# Nanobody variants against phosphoglycolate phosphatase

Target, phosphoglycolate phosphatase from Bacillota: MKHIIFDFDGTLADSTAVFASAWNTLAQKYKFKGIELKEIDTLKKLSISERSKLFDFPMYKLPMILPQFYKLYRQSLNDVHLFEGMKELLIEIDKRGYKILIISSNSKENILEFLKMNGIHCVADVLCSNRIFGKDKVMKKFLKEANVDSSNVVYIGDEQRDIVACKKAGIPIIWVEWGYDAKEVVQNDEPEYSVSTPQEILEII

Starting nanobody, numbered sequentially along its chain: QLQLVESGGGLVQAGGSMRLSCAASRNLVYGEMGWHRQAPGKQRELVAKILDKRTDYADSVKGRFTISRDNTKNTVYLQMNSLKVEDTAVYYCAARLGIFSELYWGQGTQVTVSS

This is the structural model for those sequences.
């Protein structure tokens, strides 16, 4: 059985506006710099460390605000949208007999509600990472518990962190250009594949 | 169905150069293409492969061989420089249509390096 594992934010779901809104709410509350939507394309070209410096936000505070961030995210799920072509892609992958999973740092509850809202029924499971159990460990746990060889799995994601996690887990990655990290951020991380449209994924799998 | 047709083999003197070509019957932009070789009495071994923008080489050929790809012609090339007698083998083109596909093989082309 071949498994296609998707990241959620920046890969399946365009959550740019909701991320900015949630960030700005917390920036006001905790007195760090907010985001203007016109700055988004520039921010995609910066590493997480560079973004942290730009916003005057120390990275050690991130675990404290993440639960609040995803609670605000949940309140705005109606403003989170599938990227163009993604529903059709998921349907076609399912028709080909692949098993579809999501592995994400978002909450399982948010993702399941989003899938229901968009009429997506072909996702077999949603596995979420957290502060203690990162994506690479979630991937390794999945491989072991499902008795799946990494040669029968591919991960689809948009960020440098996804590439790093996949290398740690021994899982190949298809990096998607439409997400939250621009090519400049990931150019030295050497993902196995890079695509600019969802339909190109069908040429790889 | 994928068909691979090698060309460019033959006889060459040690220190010489040779270029192998492999034409694929269909578009392999996202496919892996490469070259393997099998010397007499030895197992088939990877020589070079190309996937998207990434190339990998066997240690024995690094710095002497270069793999390249022309996607408009669905063709992969192996430029072999500073050839040694030890490079004598049948060279096989190999390709994979996608990440889950098995390898397809060409018929092979003989490369003979004489001293």

All structures and outcomes here are computed predictions, with no binding measured.

Round 1. F100I, in CDR3, comes out behind the starting design in the prediction. Phe100 lies against the target's Lys2, Ile4, Tyr98, Asn152, Val153, Val154 and Ile205, while the variant cannot be placed reliably. Isoleucine is probably too small to cover this largely nonpolar patch.

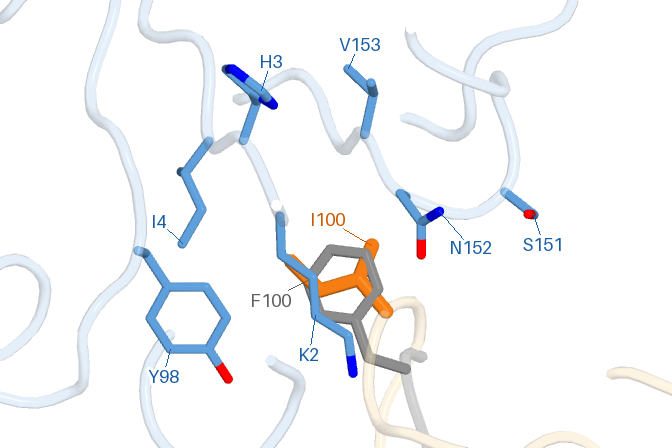
F100I, with the old side chain gray, the new one orange, and target residues including Lys2, Ile4 and Tyr98 blue. Each close-up shows one of several predicted models, with close polar atoms joined by dashes; a bond that most other predictions lack is treated as absent in the text.

Round 2. D52L in CDR2 and I99L in CDR3 together lower predicted affinity. Asp52 only grazes the target, but Ile99 nestles among target residues Val154, Pro172, Tyr193, Ile204 and Ile205. The variant has no dependable pose, so the blame cannot be divided between the edits.

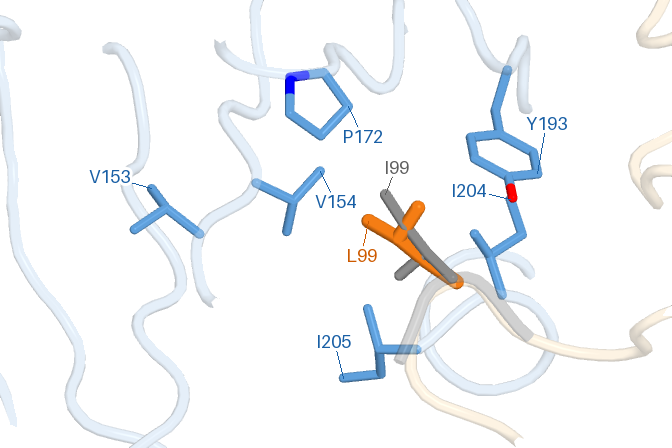
I99L beside the target's Val154, Pro172, Tyr193 and Ile204.

Round 3. With L51H in CDR2 and F100V, the nanobody is predicted to bind worse. Leu51 rests on the target's Tyr193, and the contacts of both replacements are uncertain. A cost from shrinking Phe100 would fit round 1, though histidine may contribute too.

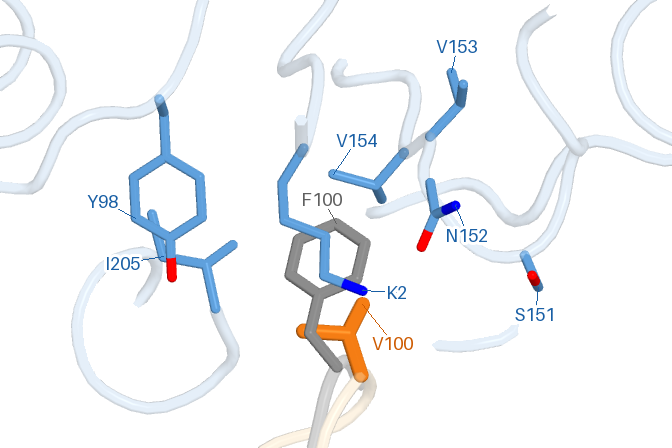
F100V, overlaid on the earlier design's pose, near target Lys2, Tyr98 and Val154.

Round 4. G98R, in CDR3, is expected to help and becomes the baseline. Glycine scarcely reaches the target's Ile204, whereas arginine lies along both Ile204 and Ile205. The added packing from its long side chain seems to outweigh having the target's positively charged Arg96 nearby.

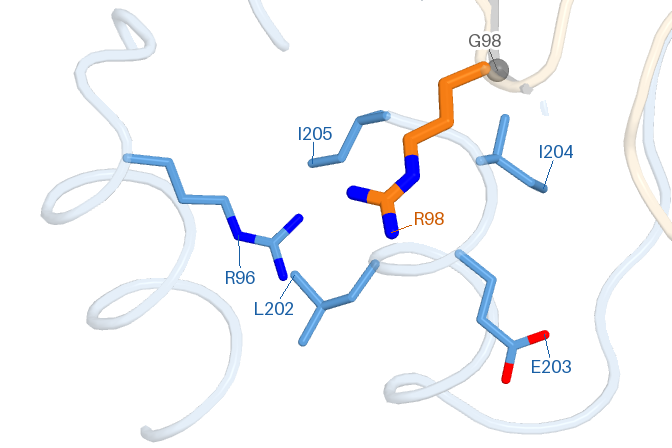
G98R with the target's Arg96, Ile204 and Ile205.

Round 5. R54K, in CDR2, leaves predicted affinity about level and is not kept. Lysine gives up arginine's packing against the target's Glu192 but preserves the salt bridge, suggesting that charge matters more than shape here. The binder's Phe100 also loses contact with target Ile205.

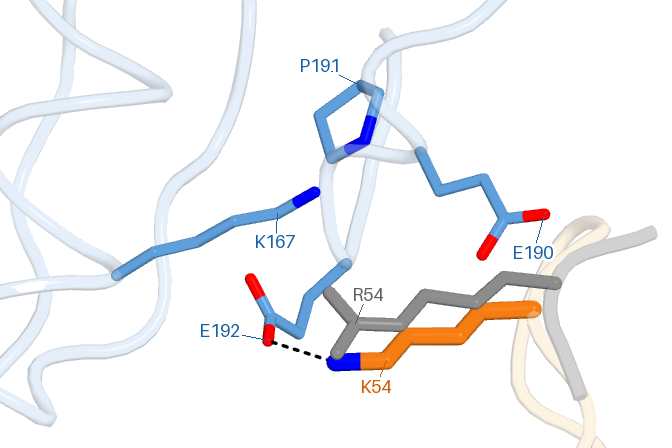
R54K near target Glu190, Pro191 and Glu192.

Round 6. Y30N, in CDR1, comes out far behind in the prediction. Tyr30 covers the target's Glu200, Glu203 and Ile204 and hydrogen-bonds to Glu200. The asparagine variant finds no convincing placement, plausibly because a short polar side chain cannot replace the ring against this helix.

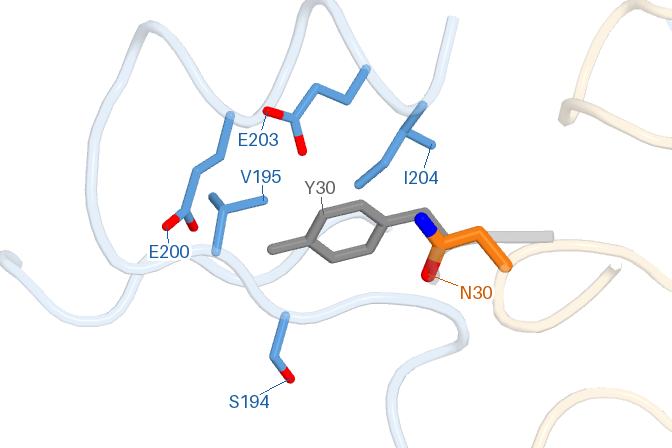
Y30N beside target Glu200, Glu203 and Ile204.

Round 7. I99R is expected to hurt. Arginine retains the backbone hydrogen bond to the target's Ile204 and still touches Pro172 and Ile204, but loses Val154, Tyr193 and Ile205. The binder's Tyr30 also stops packing against target Glu200. A long, charged side chain appears poorly suited to the hydrophobic site that Ile99 fills.

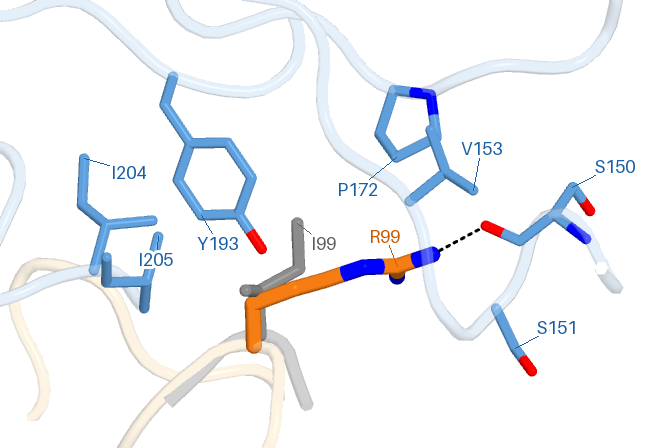
I99R among the target's Pro172, Tyr193, Ile204 and Ile205.

Round 8. Y30V with the CDR3 edit L97H gives much lower predicted affinity. Leu97 merely brushes the target's Glu203, whereas Tyr30 lies across the helix, and the variant's pose is too uncertain to read. Losing the ring is the likelier cause, but the edits are not separated.

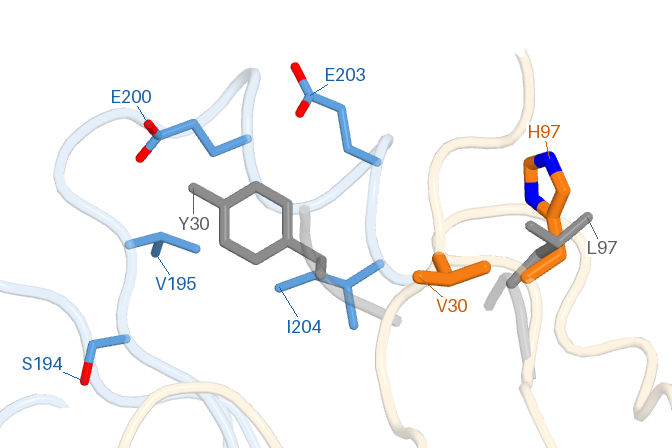
Y30V and L97H, overlaid on the earlier design's pose, near target Glu200, Glu203 and Ile204.

Round 9. Y30F and D52Q together come out ahead in the prediction, and both enter the baseline. Phe30 keeps the helix packing without the hydrogen bond to target Glu200. Where Asp52 has no consistent contact, Gln52 reaches the target's Tyr193 and hydrogen-bonds to the backbone of Ser194. Elsewhere, the binder's Arg54 and Phe100 lose packing against target Glu192 and Ile205, respectively. Either edit, or both, could supply the gain.

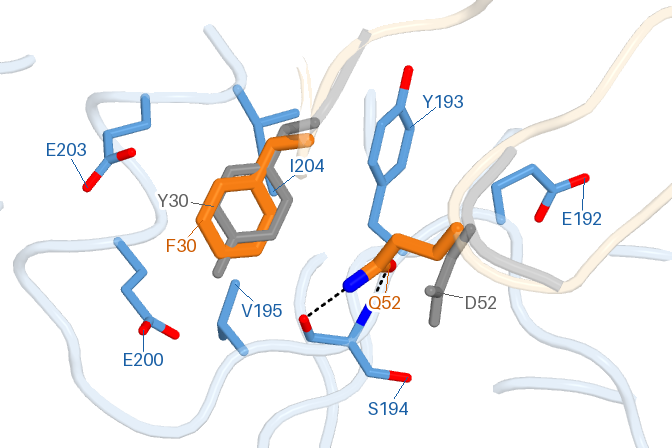
Y30F and D52Q with target Tyr193, Ser194, Glu200 and Ile204.

Round 10. Predicted affinity is lower with R98G. Arginine's packing against the target's Ile204 and Ile205 gives way to glancing contact with Tyr193 and Ile204. Contacts also shift at binder positions 51, 54 and 100, but the result agrees with round 4 in favoring arginine.

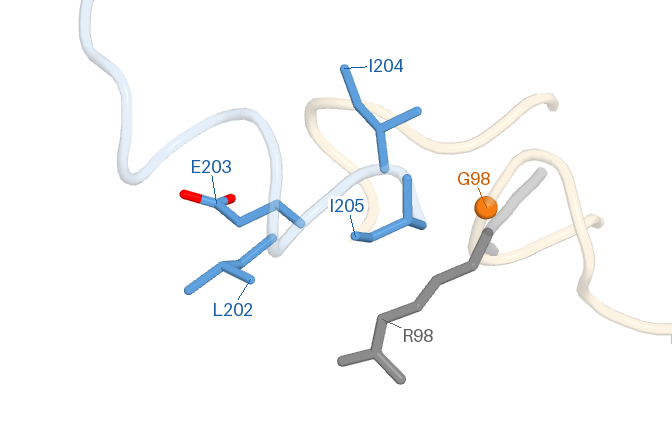
R98G beside target Ile204 and Ile205.

Round 11. The variant carrying Q52S and R98H is predicted to bind far worse. Ser52 still touches the target's Tyr193 but lacks the bond to Ser194. His98 contacts target Ile205 and hydrogen-bonds to its backbone, while losing Ile204. Both side chains are shorter, and lost reach at either position could explain the drop.

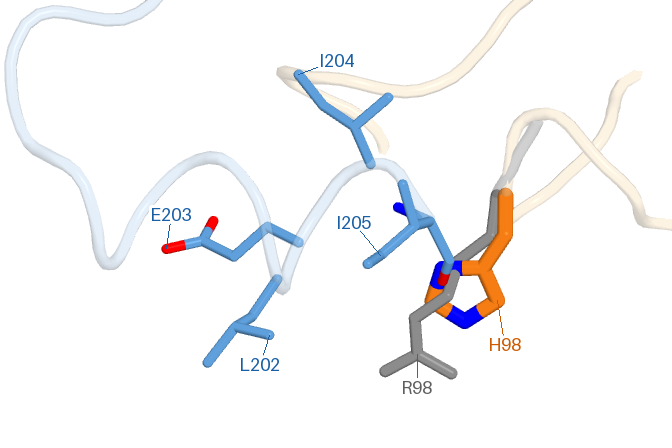
R98H near target Glu203, Ile204 and Ile205.

Round 12. F30I falls behind the baseline in the prediction. Isoleucine keeps the target's Glu203 and Ile204 and exchanges Glu200 for Tyr193, while the binder's Arg54 and Phe100 regain some packing. These contacts do not clearly explain the loss, though a flat ring may fit the helix better.

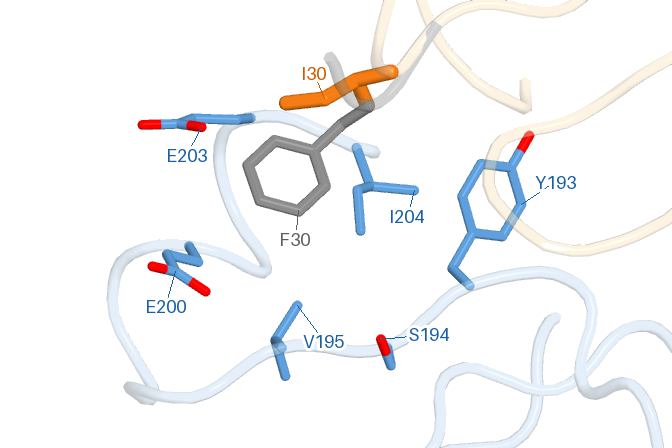
F30I with target Tyr193, Glu200, Glu203 and Ile204.

Round 13. F30T lowers predicted affinity. Threonine hydrogen-bonds to the backbone of the target's Glu203 but makes none of the ring's packing against Glu200, Glu203 and Ile204. The polar contact apparently cannot make up for the surface left uncovered.

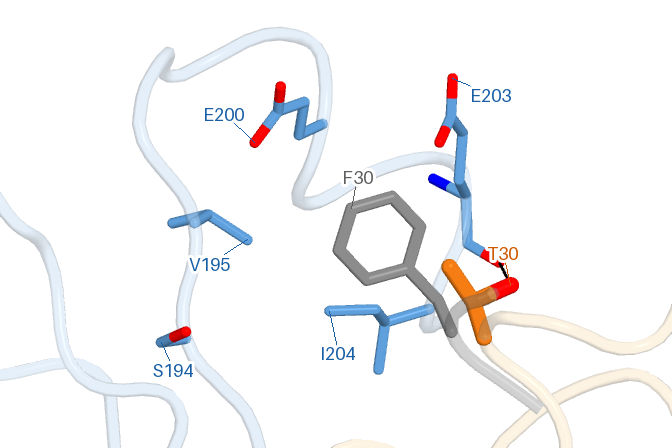
F30T beside target Glu200, Glu203 and Ile204.

Round 14. I99R, made on the current baseline, is again predicted to bind worse. Arginine keeps the backbone bond and this time touches the target's Tyr193, but still loses Val154 and Ile205. The binder's neighboring Phe100 trades target Val153 and Val154 for Ile205, suggesting that the disturbance spreads along CDR3.

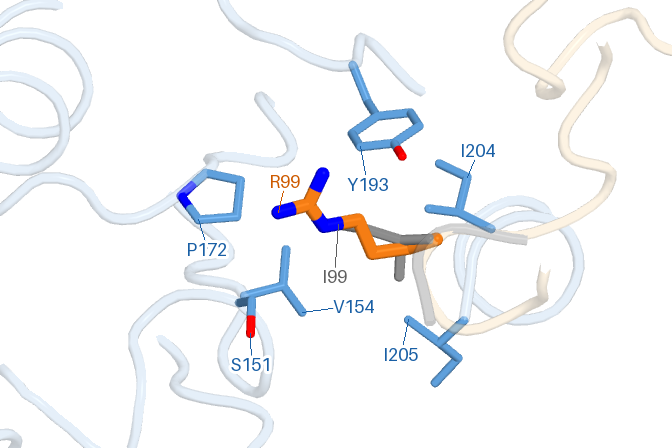
I99R among target Val154, Pro172, Tyr193 and Ile204.

Round 15. R54D is expected to hurt. The salt bridge to the target's Glu192 disappears, and aspartate only skims Glu190 and Pro191. Since lysine is tolerated in round 5, this acidic loop seems to prefer a long, positively charged partner.

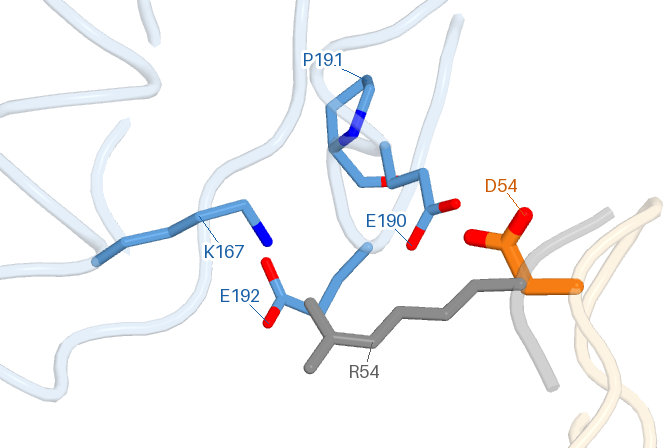
R54D near target Glu190, Pro191 and Glu192.

Round 16. With Q52L, predicted affinity is much lower. Gln52 contacts the target's Tyr193 and bonds to the Ser194 backbone, whereas the variant has no trustworthy pose. Leucine is similar in size but its side chain cannot hydrogen-bond, which points to the glutamine amide as important.

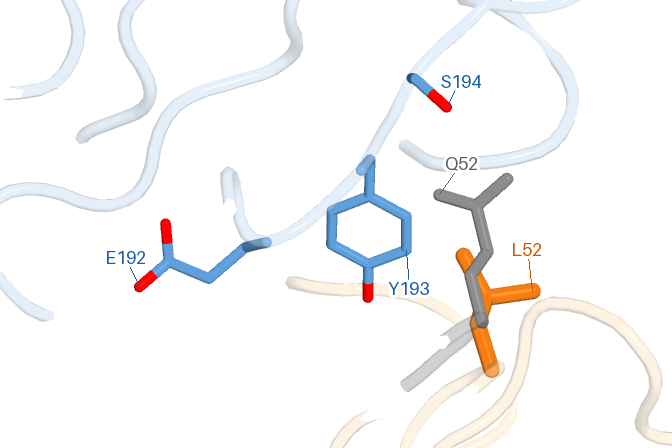
Q52L with target Glu192, Tyr193 and Ser194.

Round 17. L51I is predicted to bind better and is carried into the baseline. Leucine touches the target's Glu192 and Tyr193, and isoleucine only Tyr193, so the contacts do not account for the gain. Branching closer to the backbone might help shape CDR2.

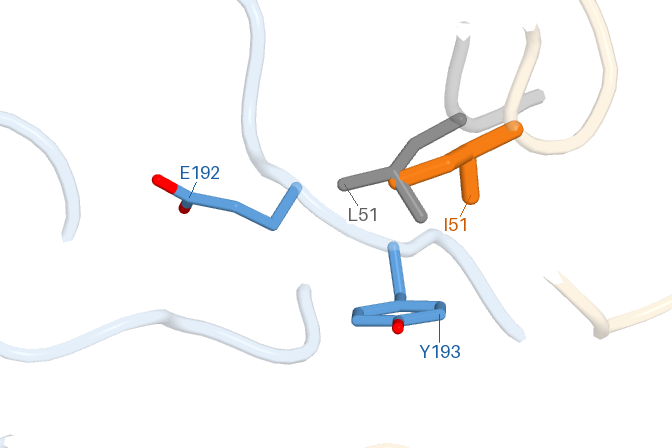
L51I beside target Glu192 and Tyr193.

Round 18. F30Y with I51R comes out far behind in the prediction. Tyr30 hydrogen-bonds to the target's Glu200 instead of packing against it, and Arg51 touches Glu192 as well as Tyr193. The binder's Gln52 gains contact with target Tyr193, while its Arg54 loses a hydrogen bond to the backbone of target Glu190. A rearranged CDR2 may be responsible, but neither edit is tested alone.

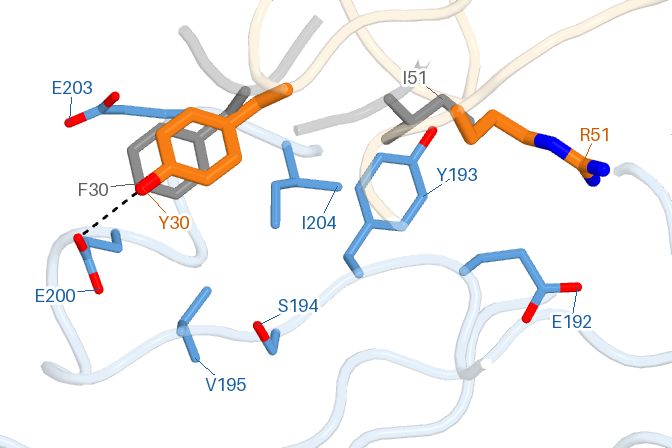
F30Y and I51R with target Glu192, Tyr193, Glu200 and Ile204.

The best design is the baseline from round 17, carrying Y30F, L51I, D52Q and G98R. It is predicted to bind far better than the starting design, with moderate confidence in the modelled interface.

Final sequence: QLQLVESGGGLVQAGGSMRLSCAASRNLVFGEMGWHRQAPGKQRELVAKIIQKRTDYADSVKGRFTISRDNTKNTVYLQMNSLKVEDTAVYYCAARLRIFSELYWGQGTQVTVSS

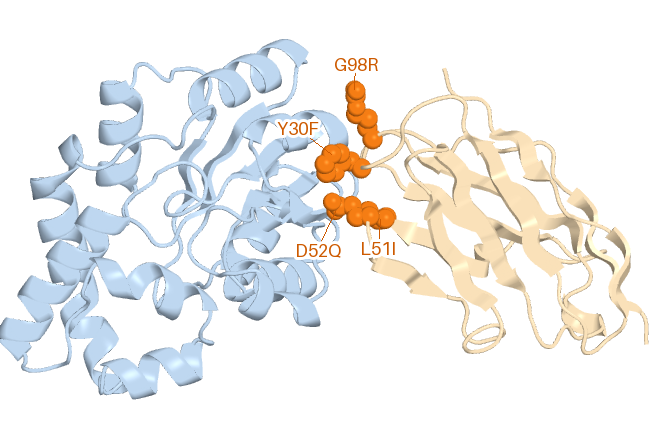
The final complex, with the target pale blue, the binder pale orange, and side chains that differ from the start as orange spheres.

The predictions favor a hydrophobic CDR3 tip against the target's strands and C-terminal end. The binder's Ile99 sits by target Val154, Pro172 and Tyr193 and pairs its backbone with Ile204, while binder Phe100 covers the patch around target Ile4 and Tyr98. Arginine is preferred to glycine at binder position 98, probably for its packing. In CDR1, position 30 does best with an aromatic ring against the helix bearing Glu200, Glu203 and Ile204.

In CDR2, the predictions favor isoleucine at 51 against target Tyr193, glutamine at 52 to reach the backbone of target Ser194, and arginine or lysine at 54 facing the target's acidic loop. They argue against smaller, nonaromatic side chains at binder positions 30 and 100, arginine at 99, leucine at 52 and aspartate at 54.